# Interface mutations in a minibinder against human C11orf68

The surface that this binder covered on the human UPF0696 protein C11orf68 was largely helical. It comprised a stretch near the start of the chain bearing methionines, alanines and acidic residues, a second helical patch mixing polar side chains with a tryptophan, and an adjoining loop region.

Target sequence: EDGFTAEHLAAEAMAADMDPWLVFDARTTPATELDAWLAKYPPSQVTRYGDPGSPNSEPVGWIAVYGQGYSPNSGDVQGLQAAWEALQTSGRPITPGTLRQLAITHHVLSGKWLMHLAPGFKLDHAWAGIARAVVEGQLQVAKVSPRAKEGGRQVICVYTDDFTDRLGVLEADSAIRAAGIKCLLTYKPDVYTYLGIYRANRWHLCPTLYESRFQLGGSARGSRVLDRANNVELT

Starting binder, 92 residues: SITIRIEIRKGDRTWYFYWTVRDPERLRMFLRRILRWDRYMKVDEVTIEINADSPEEAREFAEILRELFEELGFKDVTIRVEGDHVEVTGTL

Here is the predicted structure of the unmutated complex.
Amino acid sequence: EDGFTAEHLAAEAMAADMDPWLVFDARTTPATELDAWLAKYPPSQVTRYGDPGSPNSEPVGWIAVYGQGYSPNSGDVQGLQAAWEALQTSGRPITPGTLRQLAITHHVLSGKWLMHLAPGFKLDHAWAGIARAVVEGQLQVAKVSPRAKEGGRQVICVYTDDFTDRLGVLEADSAIRAAGIKCLLTYKPDVYTYLGIYRANRWHLCPTLYESRFQLGGSARGSRVLDRANNVELT
Amino acid sequence: SITIRIEIRKGDRTWYFYWTVRDPERLRMFLRRILRWDRYMKVDEVTIEINADSPEEAREFAEILRELFEELGFKDVTIRVEGDHVEVTGTL
């Protein structure tokens, strides 16, 4: 099969991380300015490379909102990658528990809930709800991809600071649902991204730890959450 | 398989990438994409480490990296090749 496509997609993801971001930073910007900012930069209209007619004239990798409690990640990514290399040559089994321990040891504990939506009102409305939740303190950090040339679905990422803290991850899910989000959510720890481990990997690891499905007329929390590693419903 | 570690620094920001590729042509296309063709950014420093499958392959990677750093205008380029291992550092 054509491995070029996977490397191309990885390079595009790295490029987006390095290109400029459009950021609303609640630590330095009054909350009363949020609605105007959201109206100026709806994710369905912000283009990846600054197309004519879009609100941005420069490339945009991500659109992001930082909450009052946002602190840049200080994990030991270099040490993590070195330990991963050593582990691969050690003969020890590589399991989800192995990845969890590496993440703990090197303090690379962040993770994110993901949702994919087509460009348009639904995406912009969902993003606005998430952005408000971040500024109000129910969530810490979120980002959304800009509109791609090809059109297709965009992704909203809602970060949590510790994927091993199950209660914290579930609280973020609840805050997302309280913002009116009804689509499928999947949760992925950042450690898998830093080690280049994606869905199709030779260790058969599952980078998606949790799935959250909106539950109409169901539980008080409004969603059903499945633990993918153990195939166990948590709610 | 060939492992690649990339560290890119600009100001207070540092990006860390880890990837596995199969051959030198894919590395060249990969790096052109993230460092040159779709970017207008000037980074301060790039460090790339490769563990190749053989010393011969390591030398091929070193040459590819040298050519790319020249095309991108990096200065103070240092290249170390030791057995299967390649390390390149460059600044702008």

All structures and binding outcomes described here were predicted computationally, and none was measured in an experiment. At the outset, the binder met the target through its first two strands and its first helix. Each mutant was built on the best design up to that point, called the working design, and compared with it.

## R to D at position 22

Predicted affinity was higher after the mutation of R to D at position 22, and this mutant became the working design. R22, in a binder loop, had only grazed target E7, and the aspartate formed no persistent contact with the target. Reversing the charge may have suited the local electrostatics, but the direct contacts did not explain the gain.

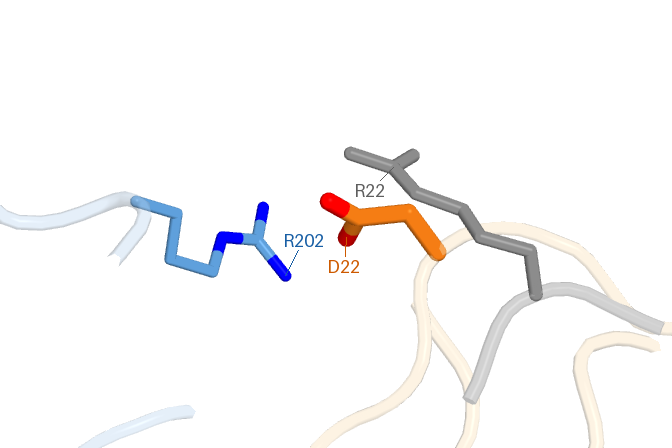
The R to D mutation at position 22 beside target R202, with the old binder overlaid on the new pose; close-ups show the old side chain in gray, the new one in orange and target residues in blue. Only one of the repeated predictions is pictured each time, with dashes for its possible hydrogen bonds; the text follows the consensus of the predictions, so the two can differ.

## D to E at position 38

Changing D to E at position 38 probably weakened the modelled interaction, and the mutation was set aside. D38, in the binder's first helix, had no stable partner on the target. Glutamate, one carbon longer, reached target M18, while binder W19 lost contact with target A10 and binder F30 with target E7. Placing a carboxylate beside a nonpolar methionine may have cost more in lost hydration than the contact repaid.

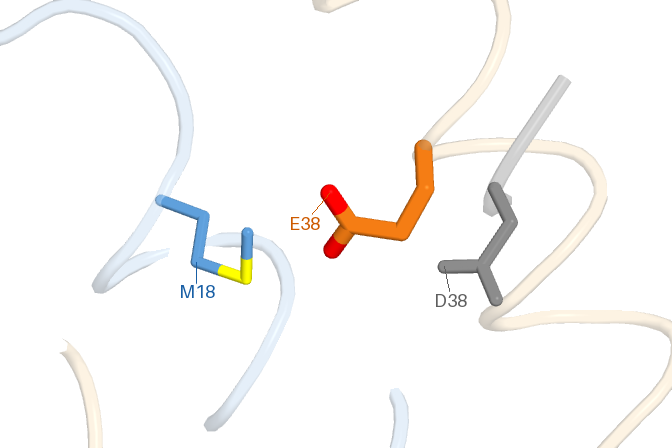
The D to E mutation at position 38, shown with target M18.

## D to I at position 38

The mutation of D to I at position 38 left predicted affinity about the same and was not kept. Like aspartate, isoleucine made no lasting contact with the target. Other contacts were traded: target M14, for example, gained binder I8 and lost binder W19. Removing the charge was apparently insufficient when the new side chain did not engage the surface.

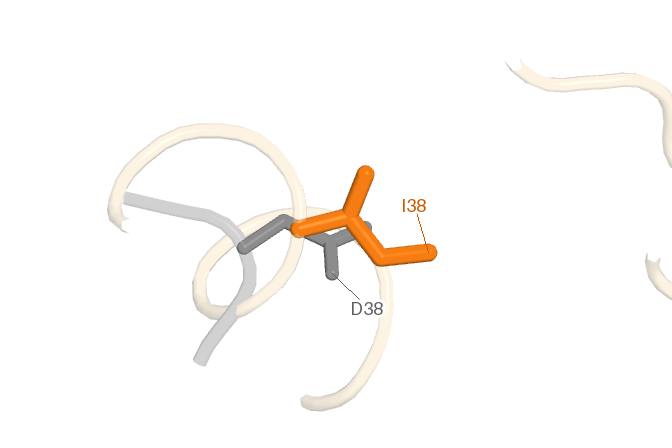
The D to I mutation at position 38, with no target residue near enough to be drawn.

## D to L at position 38

Mutating D to L at position 38 was expected to enhance affinity, and leucine entered the working design. It rested against target M18, which aspartate had not engaged, although binder F17 gave up its own contact with that methionine. Together, the three substitutions suggested that this site needed both reach and nonpolar character. Glutamate offered only the first and isoleucine only the second. Leucine, which branches farther from the backbone than isoleucine and generally suits helices better, supplied both.

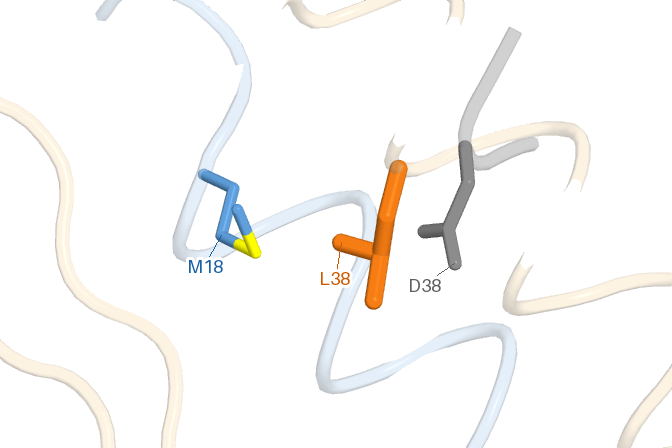
The D to L mutation at position 38, shown with target M18.

## F to Y at position 30 and N to R at position 51

A mutant combining F to Y at position 30 with N to R at position 51 was, by the model, about as likely to bind as the working design, so neither mutation was carried forward from it. In the first helix, tyrosine preserved the phenylalanine's contacts with target E7 and A11 and added packing and a hydrogen bond with target H8. In the third strand, arginine replaced the asparagine's hydrogen bond to target E85 with a salt bridge and also lay against target T89.

Losses elsewhere, including the packing of binder Y18 against target E85 and of binder M41 against target M18, may have offset these additions. The effects of the two mutations could not be separated.

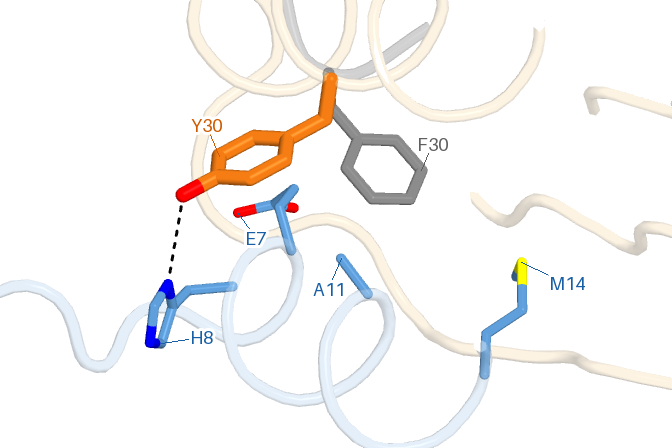
The F to Y mutation at position 30 among target E7, H8, A11 and M14.

## M to L at position 41

The modelled interaction was essentially unchanged by M to L at position 41, and methionine stayed. M41, in the binder's first helix, had leaned on target M18, whereas the shorter leucine only brushed it. Binder F17 regained contact with that methionine, perhaps compensating, while binder Y18 lost a backbone hydrogen bond with target G196.

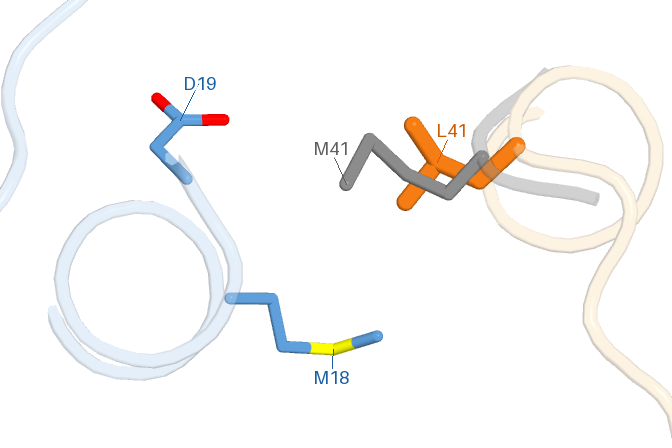
The M to L mutation at position 41 near target M18 and D19.

## M to I at position 41

With M to I at position 41, predicted affinity again held roughly level, and the working design was retained. Isoleucine scarcely reached target M18, binder F17 returned to it, and the backbone bond between binder Y18 and target G196 was lost. Neither branched aliphatic side chain appeared to offer an advantage over methionine here.

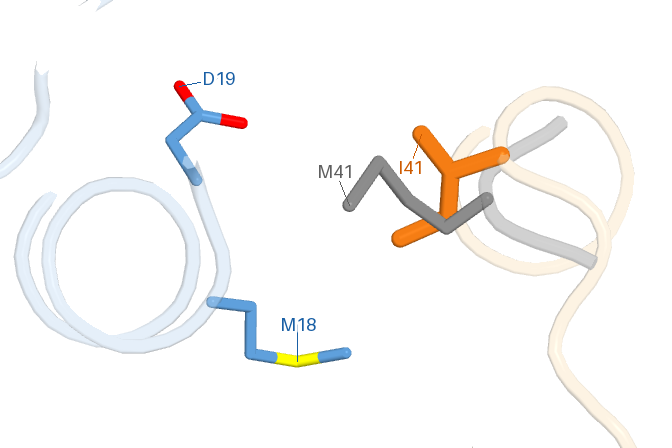
The M to I mutation at position 41 near target M18 and D19.

## R to L at position 33 and M to F at position 41

Together, R to L at position 33 and M to F at position 41 made the modelled interaction much stronger, and both were carried forward. In the binder's first helix, R33 had only skimmed target E7, H8 and A11, whereas leucine settled against H8. Phenylalanine maintained the methionine's contact with target M18. The binder also shifted on the surface: its S1 engaged target Q88 and W203, while its Y16 left target V77 and Q78.

Exchanging a flexible, loosely engaged charge for leucine and presenting a broad aromatic ring to a methionine may have seated the helix better. Neither mutation was tested alone, however, so the gain could be assigned only to the pair.

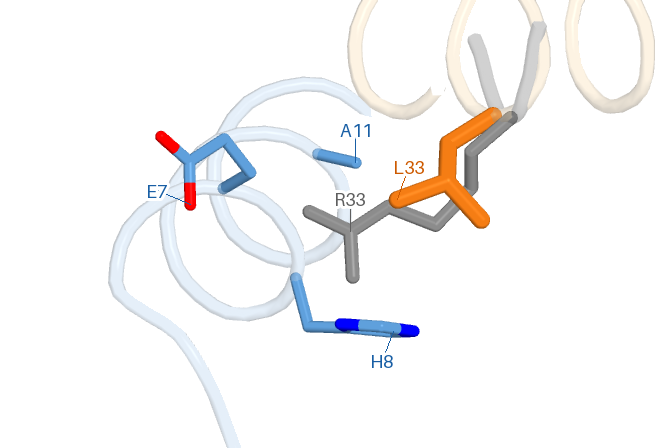
The R to L mutation at position 33 with target E7, H8 and A11, the old binder overlaid on the new pose.

## N to K at position 51

Replacing N with K at position 51 made little difference to predicted affinity, and lysine was not adopted. In the working design, the asparagine now made only marginal contact with target E85. Lysine packed against that glutamate, but binder Y18 ceased to, and binder M29 lost target E7 and H8. A positive charge near the acid did not seem sufficient on its own.

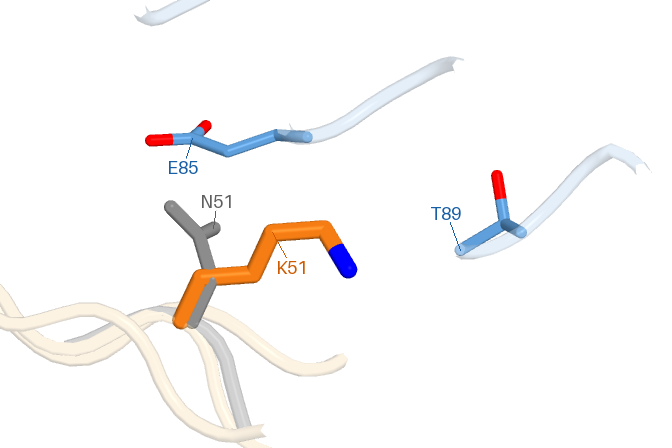
The N to K mutation at position 51 beside target E85 and T89.

## T to A at position 20

The mutant with T to A at position 20 was far less likely to bind, by the model, and was discarded. T20, in the binder's second strand, had nestled against target W84 and W203. It had also formed hydrogen bonds with target W84, with the backbone of target L195 and, backbone to backbone, with target G196. Alanine sustained none of these interactions. Threonine's hydroxyl and methyl groups suit a site that is partly polar and partly aromatic, and the loss of even the backbone bond suggested that the side chain had held this part of the strand in place.

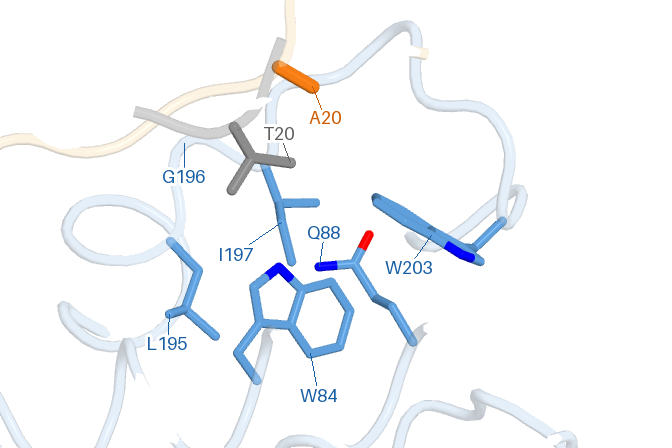
The T to A mutation at position 20 among target W84, Q88, L195, G196, I197 and W203.

## N to H at position 51

No appreciable change in affinity was expected from N to H at position 51, so the working design stood. Histidine turned the asparagine's glancing contact with target E85 into a hydrogen bond. Salt bridges from binder R5 to target E85 and from binder R26 to target E7 disappeared, however, possibly cancelling any benefit.

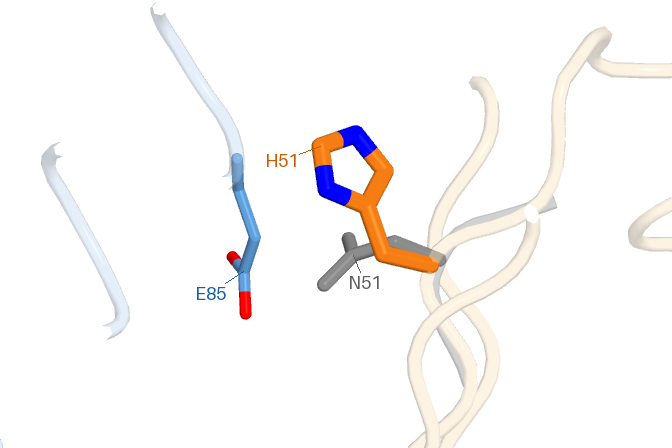
The N to H mutation at position 51 beside target E85.

## N to R at position 51

Introduced alone, N to R at position 51 raised predicted affinity and joined the working design. Arginine lay against target E85, which asparagine had hardly reached. Contacts along the binder's helix also changed: W37 exchanged target M18 for target A11 and Y49, and binder F41 gained target A15.

Because lysine had also packed against target E85 without benefit, that contact did not explain the result, although the rearranged helix contacts may have contributed. The earlier neutral outcome with arginine had involved both a different working design and a tyrosine at position 30, either of which could have accounted for the difference.

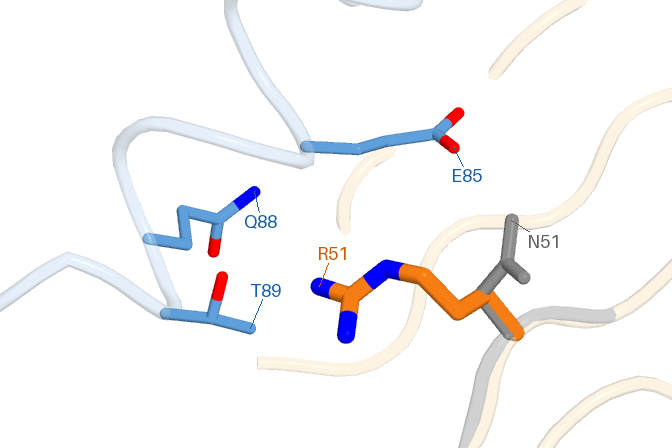
The N to R mutation at position 51 with target E85, Q88 and T89.

## S to Y at position 1

The modelled interaction became much weaker with S to Y at position 1, and serine was retained. At the binder's amino terminus, serine had hydrogen-bonded to target R202 and sat against target W203. Tyrosine kept neither interaction and simply rested on R202. The whole binder moved, and its F17 lost target D17 and M18. The bulky ring may not have fitted where serine had, displacing contacts elsewhere in the interface.

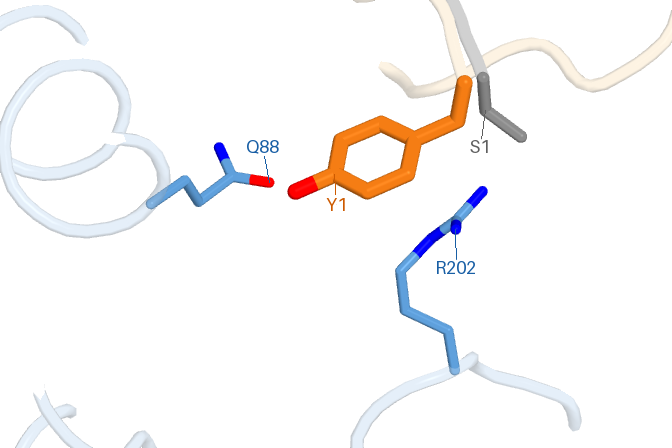
The S to Y mutation at position 1 with target Q88 and R202, the old binder overlaid on the new pose.

## W to Q at position 19

Predicted affinity was far lower for W to Q at position 19, and the mutation was rejected. W19, in the binder's second strand, had covered target A10 and M14. Glutamine made only faint contact with target A10, L195, G196 and Y198, and binder M29 lost target F4 and E7. A smaller, polar amide presumably could not replace the indole ring on this nonpolar patch.

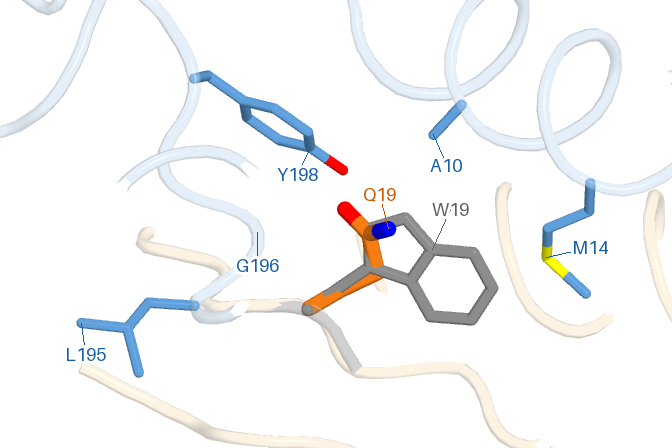
The W to Q mutation at position 19 among target A10, M14, L195, G196 and Y198.

## The combined mutations

The best design overall carried R to D at position 22, R to L at position 33, D to L at position 38, M to F at position 41 and N to R at position 51. Its predicted affinity was far higher than that of the starting binder, and its interface was modelled with confidence.

Final binder sequence: SITIRIEIRKGDRTWYFYWTVDDPERLRMFLRLILRWLRYFKVDEVTIEIRADSPEEAREFAEILRELFEELGFKDVTIRVEGDHVEVTGTL

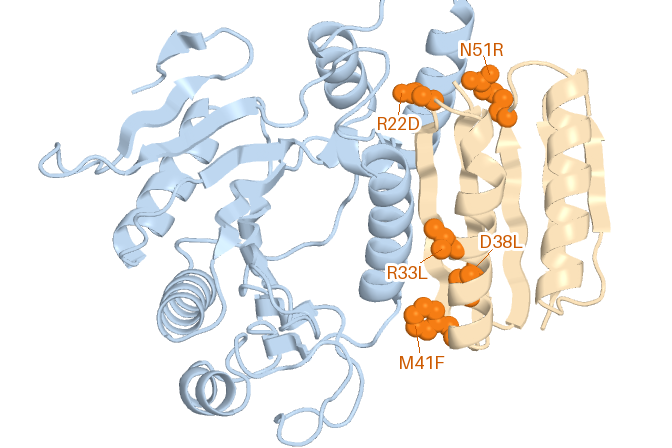
The whole final complex, with the target in pale blue, the binder in pale orange and the side chains that differ from the start as orange spheres.

## What the predictions favored on this target

The predictions favored nonpolar cover for target A10, A11, M14, A15 and M18. The binder supplied it through F17 and W19 on its second strand and F30, I34, W37, L38 and F41 on its first helix. Position 19 did much better with a large aromatic ring than with an amide, and position 38 did best with leucine. Leucine at 33 and phenylalanine at 41 were favored as a pair.

Around target W84 and the nearby loop, the predictions favored small polar side chains: threonine at binder position 20, serine at 1 and aspartate at 22, which in the final complex contacted target N201 and R202. The target's acidic residues were met by arginines, with binder R26 forming a salt bridge to target E7 and binder R51 joining T3 and Y18 at target E85.

By the model, the changes to avoid were trimming position 20 to alanine, putting glutamine at 19, placing a bulky ring at 1 and, probably, extending a negative charge from 38 toward target M18. An added hydrogen bond or salt bridge was not in itself a reliable sign of higher predicted affinity.